# Shaping a nanobody against a Rhizophagus SAM domain

The surface we are looking at consists of short helical stretches and an adjoining loop on a SAM domain-containing protein from Rhizophagus. It mixes hydrophobic side chains with lysines, glutamate and exposed backbone, and a nanobody of 112 residues covers it.

The target sequence is: MSTTSTTPVNPIVIQMPYPYSPSPSNTSIHPTSIHPILSPTTNHELPSVTEFFLNLNQKYNCNNVYSKFENAFLEEEIMVNAIKDLTDEQMIKLGIVKIGWQKNIRQAAQRY

The starting nanobody is: EVQLVESGGGLVQAGGSLRLSCVASGISLSDDVLAWYRQPPGNERDWVATIYDDTPAYADSVKGRFTVSRDNAKNTLYLQMNSLEPEDTATYYCWDITNSIWGQGTLVTVSS

The predicted pose of the binder on its target:
Amino acid sequence: MSTTSTTPVNPIVIQMPYPYSPSPSNTSIHPTSIHPILSPTTNHELPSVTEFFLNLNQKYNCNNVYSKFENAFLEEEIMVNAIKDLTDEQMIKLGIVKIGWQKNIRQAAQRY
Amino acid sequence: EVQLVESGGGLVQAGGSLRLSCVASGISLSDDVLAWYRQPPGNERDWVATIYDDTPAYADSVKGRFTVSRDNAKNTLYLQMNSLEPEDTATYYCWDITNSIWGQGTLVTVSS
């Protein structure tokens, strides 16, 4: 395989510029990528994906249905606070093939 | 020791049919979220179909032509592919989403 992907797996900097020099090489990157924010200041601490789906199983009194999806979320690095923004097609690709499951998951994720 | 092994690929003329199989060893596929993906030559891997609890979902490009199913007694996931088109040429992979395990792929080539 030739690797024609020049994406910066080891990202080096296509962004450059200092023409105006107020912004460093991480011009757009630092202002956007450094959100040292991941402290969850929401009204509920952000649960793990595992806890989120376990709680759904308990809420709907179902036999491990929602926990079956957790590994797909872990593999895609989807945190609970991003779940509300998933499209229906993205949910189906993660295995959530029934509309009721999609709606229940999105509804439970709204408060995060 | 835990493996998914796809088979059933090959060369087929447009309009033909193939059935792919994905046999699991070391785990049970029952109650898992399972999917088929494909990677056309030189392209990214594309979603084909997902099945959970006997409910399937399909990519629009294959709806009506492909059928995903499983046989729990044989620990096997199937993809029946009918009315094949040259654009279906790809390496087909099975994915156990629940356990996050991919198979090695089986090549399907559809000639016109």

Numbering runs sequentially along each chain and follows no antibody scheme. Every structure and change in binding here is a computer's prediction, and none is an experimental observation.

At the outset, the nanobody's CDR1 lies by target Lys68, Phe69 and Gly95. CDR2 reaches target Val97, Lys98 and Trp101, while CDR3 runs along target Asn71, Ala72 and Glu75. The nanobody's framework residue Trp47 rests against target Ile92 and Lys93. Each candidate is made from the best design so far, the parent sequence, and compared with it. All substitutions are in the nanobody.

## Candidate 1

We begin with Val33 to Phe in CDR1 and Asn99 to Ser in CDR3. The valine rests against target Phe69 and Gly95, and the asparagine just grazes target Asn71.

By the model, this candidate is less likely to bind, and it has no dependable placement on the target. A phenyl ring may be too large for the valine's space, although neither change is tested alone.

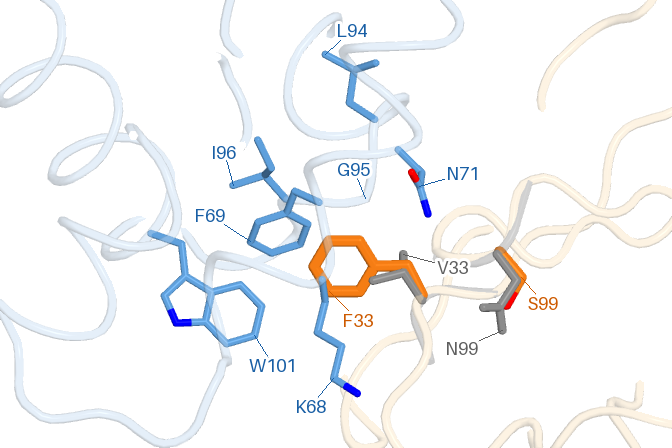
Val33 to Phe and Asn99 to Ser near target Phe69, Asn71 and Gly95, with old side chains gray, new ones orange and target residues blue. Dashes in these pictures mark polar contacts in a single prediction; the text goes by what most predictions agree on, which may be fewer bonds.

## Candidate 2

Next come Tyr52 to Ile and Ser100 to Arg. The CDR2 tyrosine touches target Lys68, Phe69 and Trp101 and hydrogen-bonds to the backbone of target Val65. The CDR3 serine touches target Asn71 and hydrogen-bonds to target Glu75.

The model finds binding less likely and cannot settle on an arrangement. Losing the tyrosine's ring and hydroxyl could be responsible, as could the arginine's bulk.

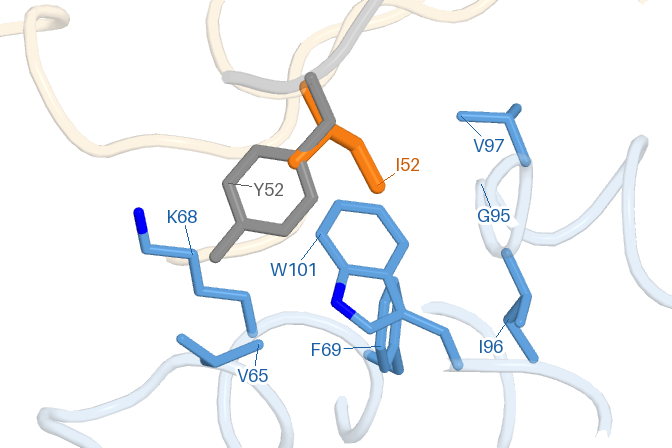
Tyr52 to Ile near target Val65, Lys68, Phe69 and Trp101.

## Candidate 3

Here we have Thr55 to Gly, Ile97 to Phe and Ser100 to Pro. Thr55, in CDR2, meets target Val97 and Lys98. In CDR3, Ile97 meets target Ala72, and Ser100 bonds to target Glu75.

The predicted chance of binding falls, with no clear docking. Glycine removes a contacting side chain, phenylalanine adds bulk and proline constrains the backbone, so there are several possible causes.

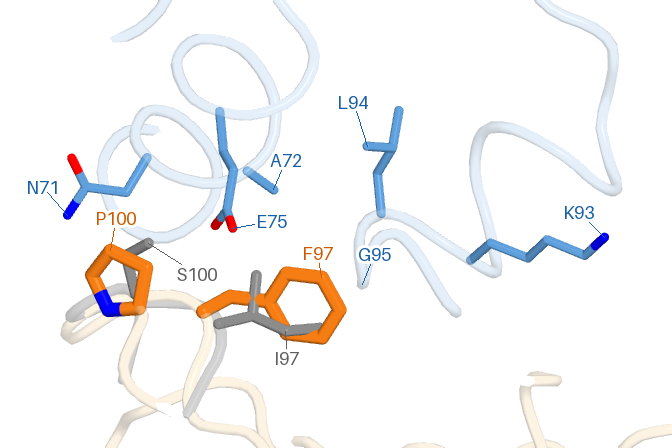
Ile97 to Phe and Ser100 to Pro near target Asn71, Ala72 and Glu75.

## Candidate 4

Now take Thr55 to Ile alone. The threonine lies against target Val97 and Lys98.

This one is more likely to bind, by the model. The nanobody shifts, with Ile55 against target Val97, and its Asp53 loses a salt bridge to target Lys98. Replacing a hydroxyl with hydrocarbon plausibly suits the neighbouring valine, though the shift may also contribute. Ile55 goes into the parent sequence, so the contacts that follow reflect this new position.

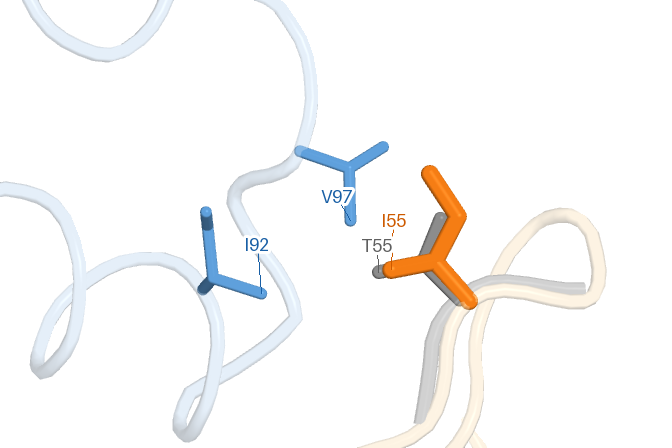
Thr55 to Ile near target Ile92 and Val97.

## Candidate 5

This candidate combines Tyr52 to Trp, Ile97 to Gln and Thr98 to Asn. Tyr52 now touches target Val97 and Trp101. Ile97 contacts target Asn71 and Ala72, with a backbone hydrogen bond to the former, and Thr98 leans on target Lys68.

The model rates it much less likely to bind and offers no reliable complex. The larger ring may crowd CDR2, or the polar amides may be poor replacements in CDR3.

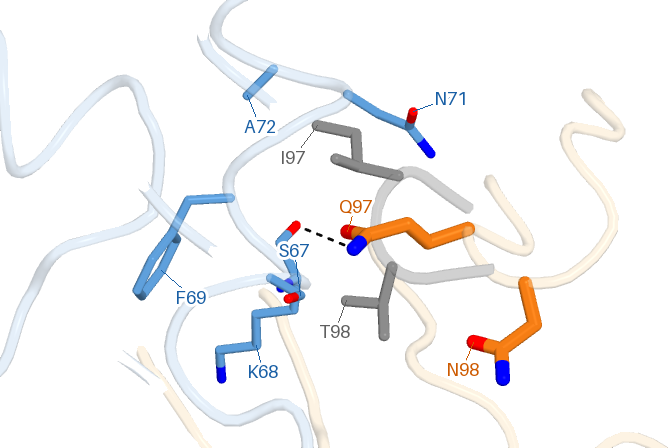
Ile97 to Gln and Thr98 to Asn near target Lys68, Asn71 and Ala72.

## Candidate 6

Consider Trp95 to Phe. This CDR3 tryptophan spreads across target Asn71, Ala72 and Glu75.

Binding becomes less likely in the prediction, and the nanobody's position is uncertain. Since the substitution stands alone, we can infer that being aromatic is not enough here. The indole's broader face probably covers the helix better.

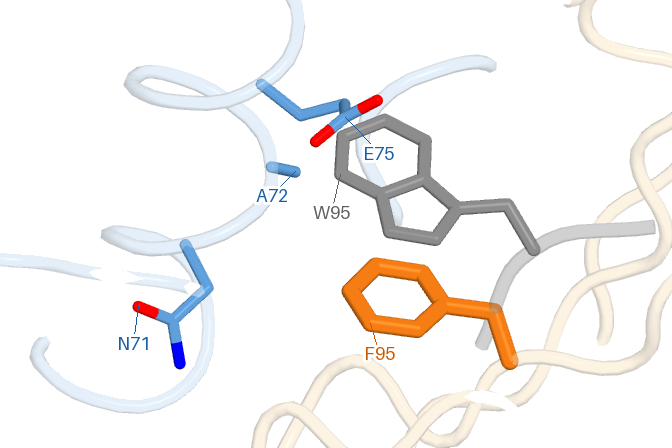
Trp95 to Phe near target Asn71, Ala72 and Glu75.

## Candidate 7

The substitutions are Tyr52 to Ile, Ile55 to Leu and Ser100 to Glu. Tyr52 and Ile55 both touch target Val97, the tyrosine also reaches target Trp101, and Ser100 now only brushes target Asn71.

The computed likelihood of binding drops sharply, and no convincing fit emerges. Losing the aromatic ring is one suspect, and adding an acid near target Glu75 is another. We cannot judge the leucine separately.

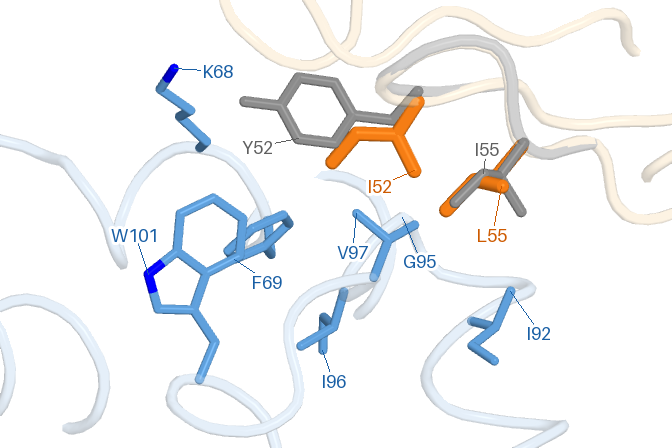
Tyr52 to Ile and Ile55 to Leu near target Val97 and Trp101.

## Candidate 8

We turn to Ser30 to Lys and Ala57 to His. Ser30, in CDR1, has no lasting target contact, while Ala57, in CDR2, touches target Lys93.

The pair makes binding less likely, according to the model. Lys30 also stays clear of the target, and His57 meets target Ile92 as the nanobody moves. Ile55, Val33 and Ile97 lose their contacts with target Val97, Phe69 and Ala72, respectively. Those hydrophobic losses probably outweigh the new contact.

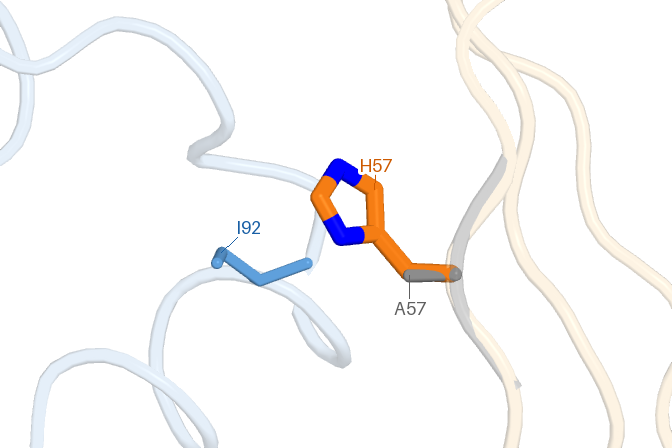
Ala57 to His near target Ile92.

## Candidate 9

What about Ser100 to Met by itself? The serine makes only a glancing contact with target Asn71.

The model considers the result less likely to bind and cannot place it securely. So faint a contact hardly explains this, but the position may have little tolerance for a long side chain.

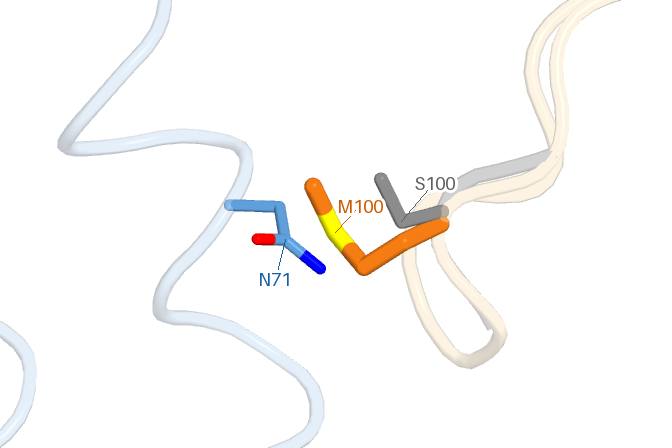
Ser100 to Met near target Asn71.

## Candidate 10

Here Val33 to Lys accompanies Asp53 to Gln. Val33 sits against target Phe69, and Asp53, in CDR2, skims target Val97.

Predicted binding is far less likely, with the docking unresolved. Lysine puts a charge beside a hydrophobic ring on a lysine-rich surface, which looks unfavorable. The loss of the aspartate's negative charge could add to that.

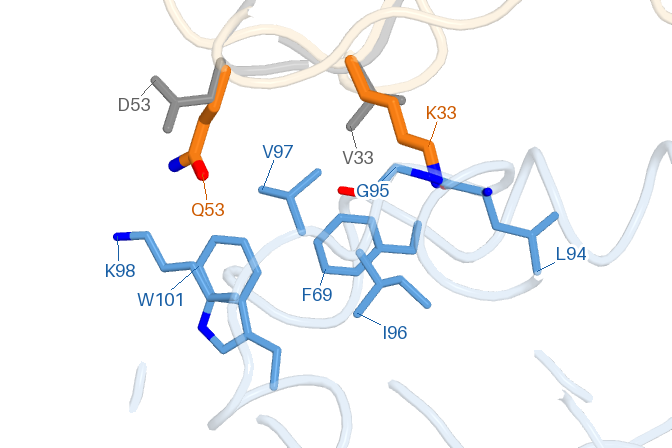
Val33 to Lys and Asp53 to Gln near target Phe69, Val97 and Lys98.

## Candidate 11

Now we have Val33 to Ile, Thr50 to Glu and Ile97 to Leu. Val33 touches target Phe69, and Ile97 touches target Asn71 and Ala72. Thr50, in CDR2, rests on target Lys93 and hydrogen-bonds to its backbone.

By the model, the candidate is much less likely to bind, and it finds no definite seat. Glutamate is the most drastic change, since it cannot donate the threonine's hydrogen bond, but the two conservative changes may matter too.

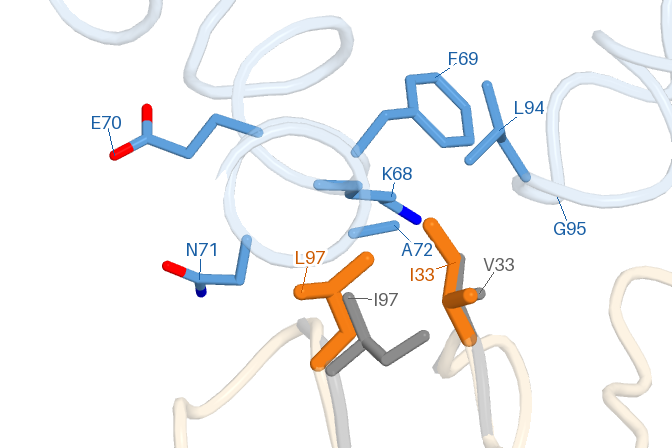
Ile97 to Leu and Val33 to Ile near target Phe69, Asn71 and Ala72.

## Candidate 12

This set is Asp31 to Leu, Thr50 to Asn and Tyr52 to Gly. Asp31, in CDR1, holds target Lys68 through a salt bridge and a backbone hydrogen bond. Thr50 bonds to the backbone of target Lys93, and Tyr52 touches target Val97 and Trp101.

The modelled prospect of binding falls steeply, leaving no trustworthy structure for the pair. Removing a charge partner and an entire ring together probably costs too much.

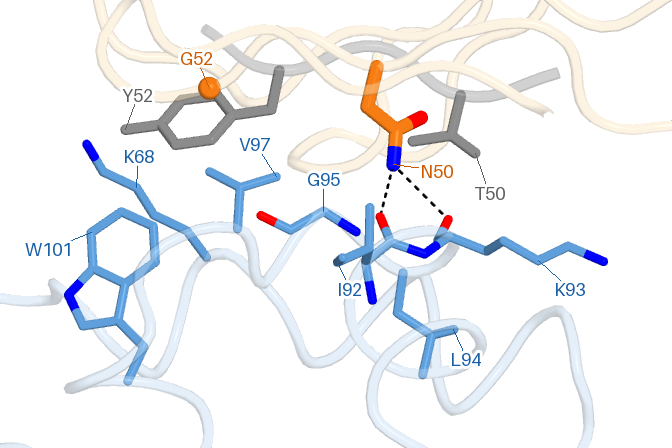
Thr50 to Asn and Tyr52 to Gly near target Lys93, Val97 and Trp101.

## Candidate 13

Tyr52 to Trp now appears alone, at the contact with target Val97 and Trp101.

The model judges it far less likely to bind and cannot fix its orientation. This change could therefore account for candidate 5 by itself. The site seems to need the tyrosine's particular shape or its hydroxyl, and a bigger ring does not serve.

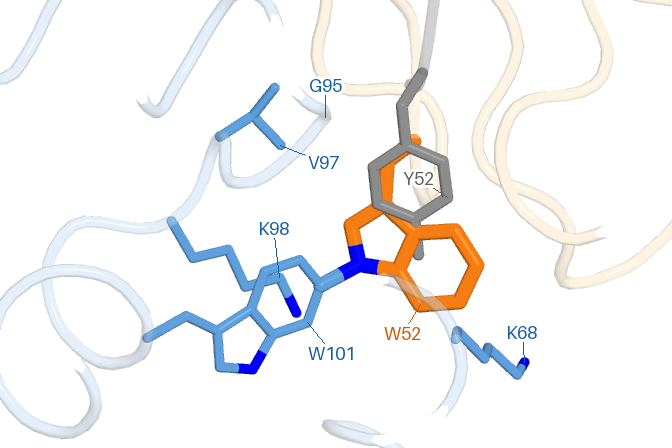
Tyr52 to Trp near target Lys68, Val97 and Trp101.

## Candidate 14

Next are Tyr52 to Pro and Thr98 to Leu. The tyrosine adjoins target Val97 and Trp101, and the threonine adjoins target Lys68.

Binding is much less likely by the model, which gives no firm placement. Proline lacks the tyrosine's reach and may distort CDR2, while the leucine's share is unknown.

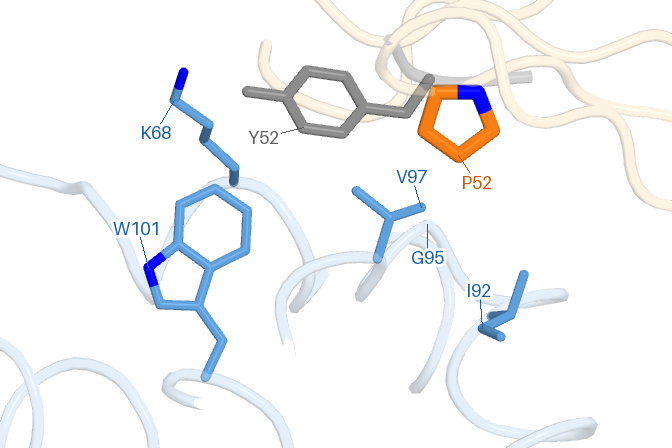
Tyr52 to Pro near target Val97 and Trp101.

## Candidate 15

We now combine Val33 to Ile, Ala57 to His and Ser100 to Gly. Val33 meets target Phe69, Ala57 meets target Lys93, and Ser100 grazes target Asn71.

The model finds this combination more likely to bind. The nanobody shifts, with Ile33 touching target Lys68, Phe69 and Gly95, His57 touching target Ile92 and Val97, and Gly100 still grazing target Asn71. Tyr52 gains contact with target Lys98, and framework Trp102 hydrogen-bonds to target Glu75. Meanwhile, Ile55 leaves target Val97, and Ile97 leaves target Ala72.

The larger side chains plausibly fill the interface better. Yet Ile33 and His57 each appeared in a losing candidate, so the credit belongs to the set. All three enter the parent sequence.

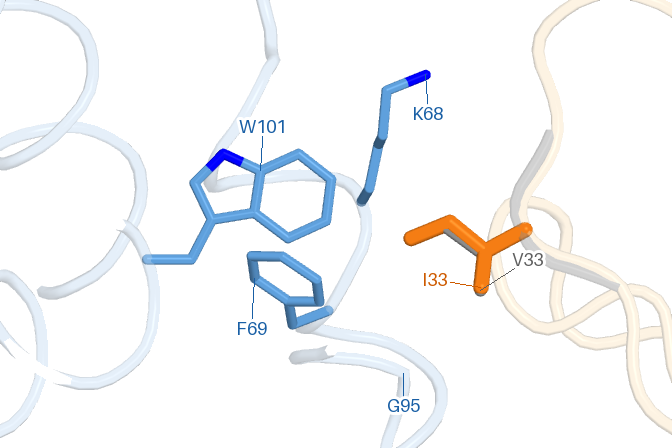
Val33 to Ile near target Lys68, Phe69 and Gly95.

## Candidate 16

Take Tyr52 to Trp, His57 to Leu and Ile97 to Phe. Tyr52 touches target Lys68, Lys98 and Trp101, and His57 touches target Ile92 and Val97. Ile97 now lies by target Leu94 and Gly95.

The prediction makes binding far less likely, with no well-defined complex. Tryptophan at 52 has already been costly alone, so this says little about the other two substitutions.

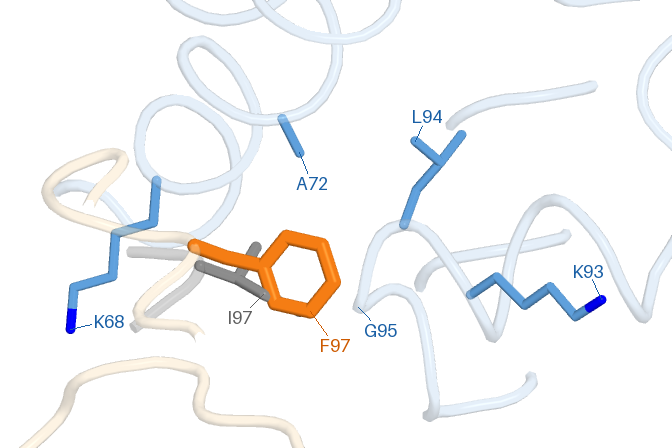
Ile97 to Phe near target Leu94 and Gly95.

## Candidate 17

Here are Asp54 to Thr and Pro56 to Thr. Neither CDR2 residue keeps up any contact with the target.

This candidate is much more likely to bind, by the model. The threonines stay off the target too, but their neighbours engage it. Ile55 regains target Val97 and touches target Lys98, and His57 hydrogen-bonds to the backbone of target Val97.

The effect appears indirect: removing a proline's constraint, an acidic charge, or both may let the loop settle closer. Both threonines are carried forward.

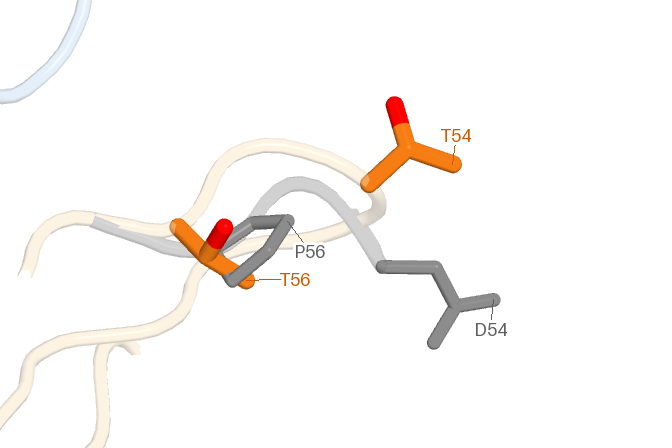
Asp54 to Thr and Pro56 to Thr, with no target residue near enough to be drawn.

## Candidate 18

Now consider Asp31 to Met. The aspartate forms a salt bridge and a backbone hydrogen bond with target Lys68.

The model rates binding as less likely. Met31 keeps the backbone bond, but the salt bridge disappears, along with the contact between the nanobody's Tyr52 and that lysine. The negative charge probably holds the lysine where the tyrosine can meet it.

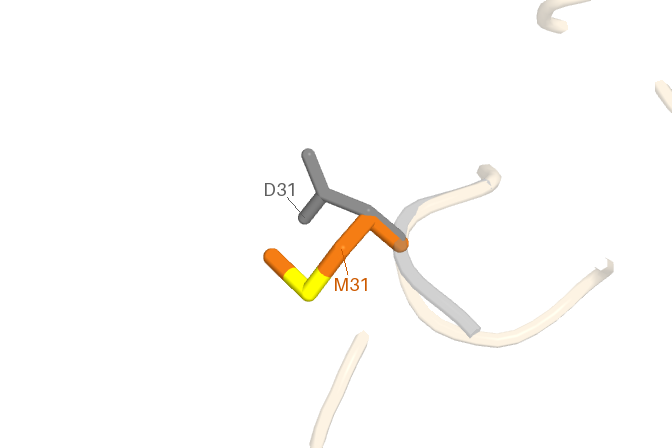
Asp31 to Met, with no target residue near enough to be drawn.

## Candidate 19

This candidate carries Asp31 to Ser, Thr50 to Ala and Tyr52 to Asn. Asp31 pairs with target Lys68, and Thr50 lightly brushes target Ile92 and Val97. Tyr52 contacts target Lys68, Val97, Lys98 and Trp101.

It is far less likely to bind in the model, and its placement is uncertain. Giving up both the salt bridge and the central ring is the likeliest explanation.

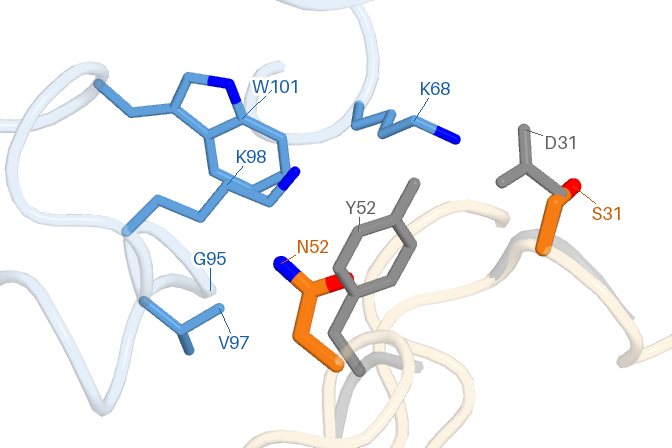
Tyr52 to Asn and Asp31 to Ser near target Lys68, Val97, Lys98 and Trp101.

## What this target wants

The best design is candidate 17, which carries Ile33, Thr54, Ile55, Thr56, His57 and Gly100. By the model, it is far more likely to bind than the starting nanobody, though confidence in its interface is only moderate.

Its sequence is: EVQLVESGGGLVQAGGSLRLSCVASGISLSDDILAWYRQPPGNERDWVATIYDTITHYADSVKGRFTVSRDNAKNTLYLQMNSLEPEDTATYYCWDITNGIWGQGTLVTVSS

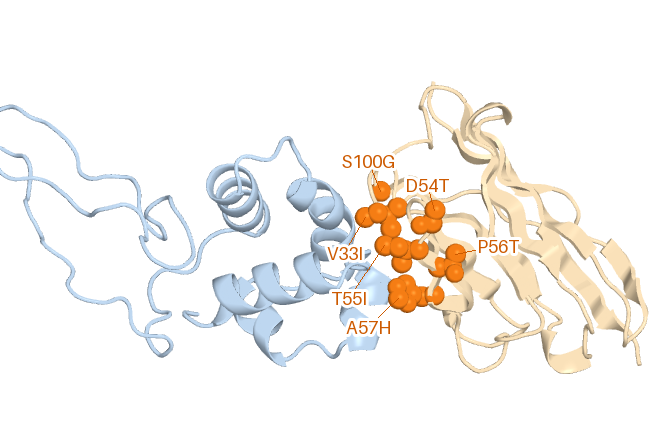
The whole final complex, with the target pale blue, the nanobody pale orange and the side chains that differ from the start as orange spheres.

The predictions favor an acid at nanobody position 31 to pair with target Lys68, and tyrosine at 52 among target Lys68, Val97, Lys98 and Trp101. They also favor isoleucine at 55 against target Val97, and tryptophan at 95 by target Ala72. Each preference has support from a single substitution.

Other choices are supported only in combination: isoleucine at 33 against target Phe69, histidine at 57 by target Ile92 and Val97, glycine at 100, and threonines at 54 and 56, which seem to shape CDR2. The nanobody's Ile97 and Thr98 add contacts with target Gly95, Lys68 and Asn71. From the framework, never varied here, Trp47 covers target Glu89, Ile92 and Lys93, and Trp102 bonds to target Glu75.

The predictions argue against replacing the nanobody's Tyr52, shrinking its Trp95, neutralizing its Asp31 or putting a long side chain at 100. More tentatively, they disfavor a ring or a positive charge at 33. Overall, they favor closely fitted hydrophobic contacts around the target's Phe69 and Val97, with a charge partner for its Lys68.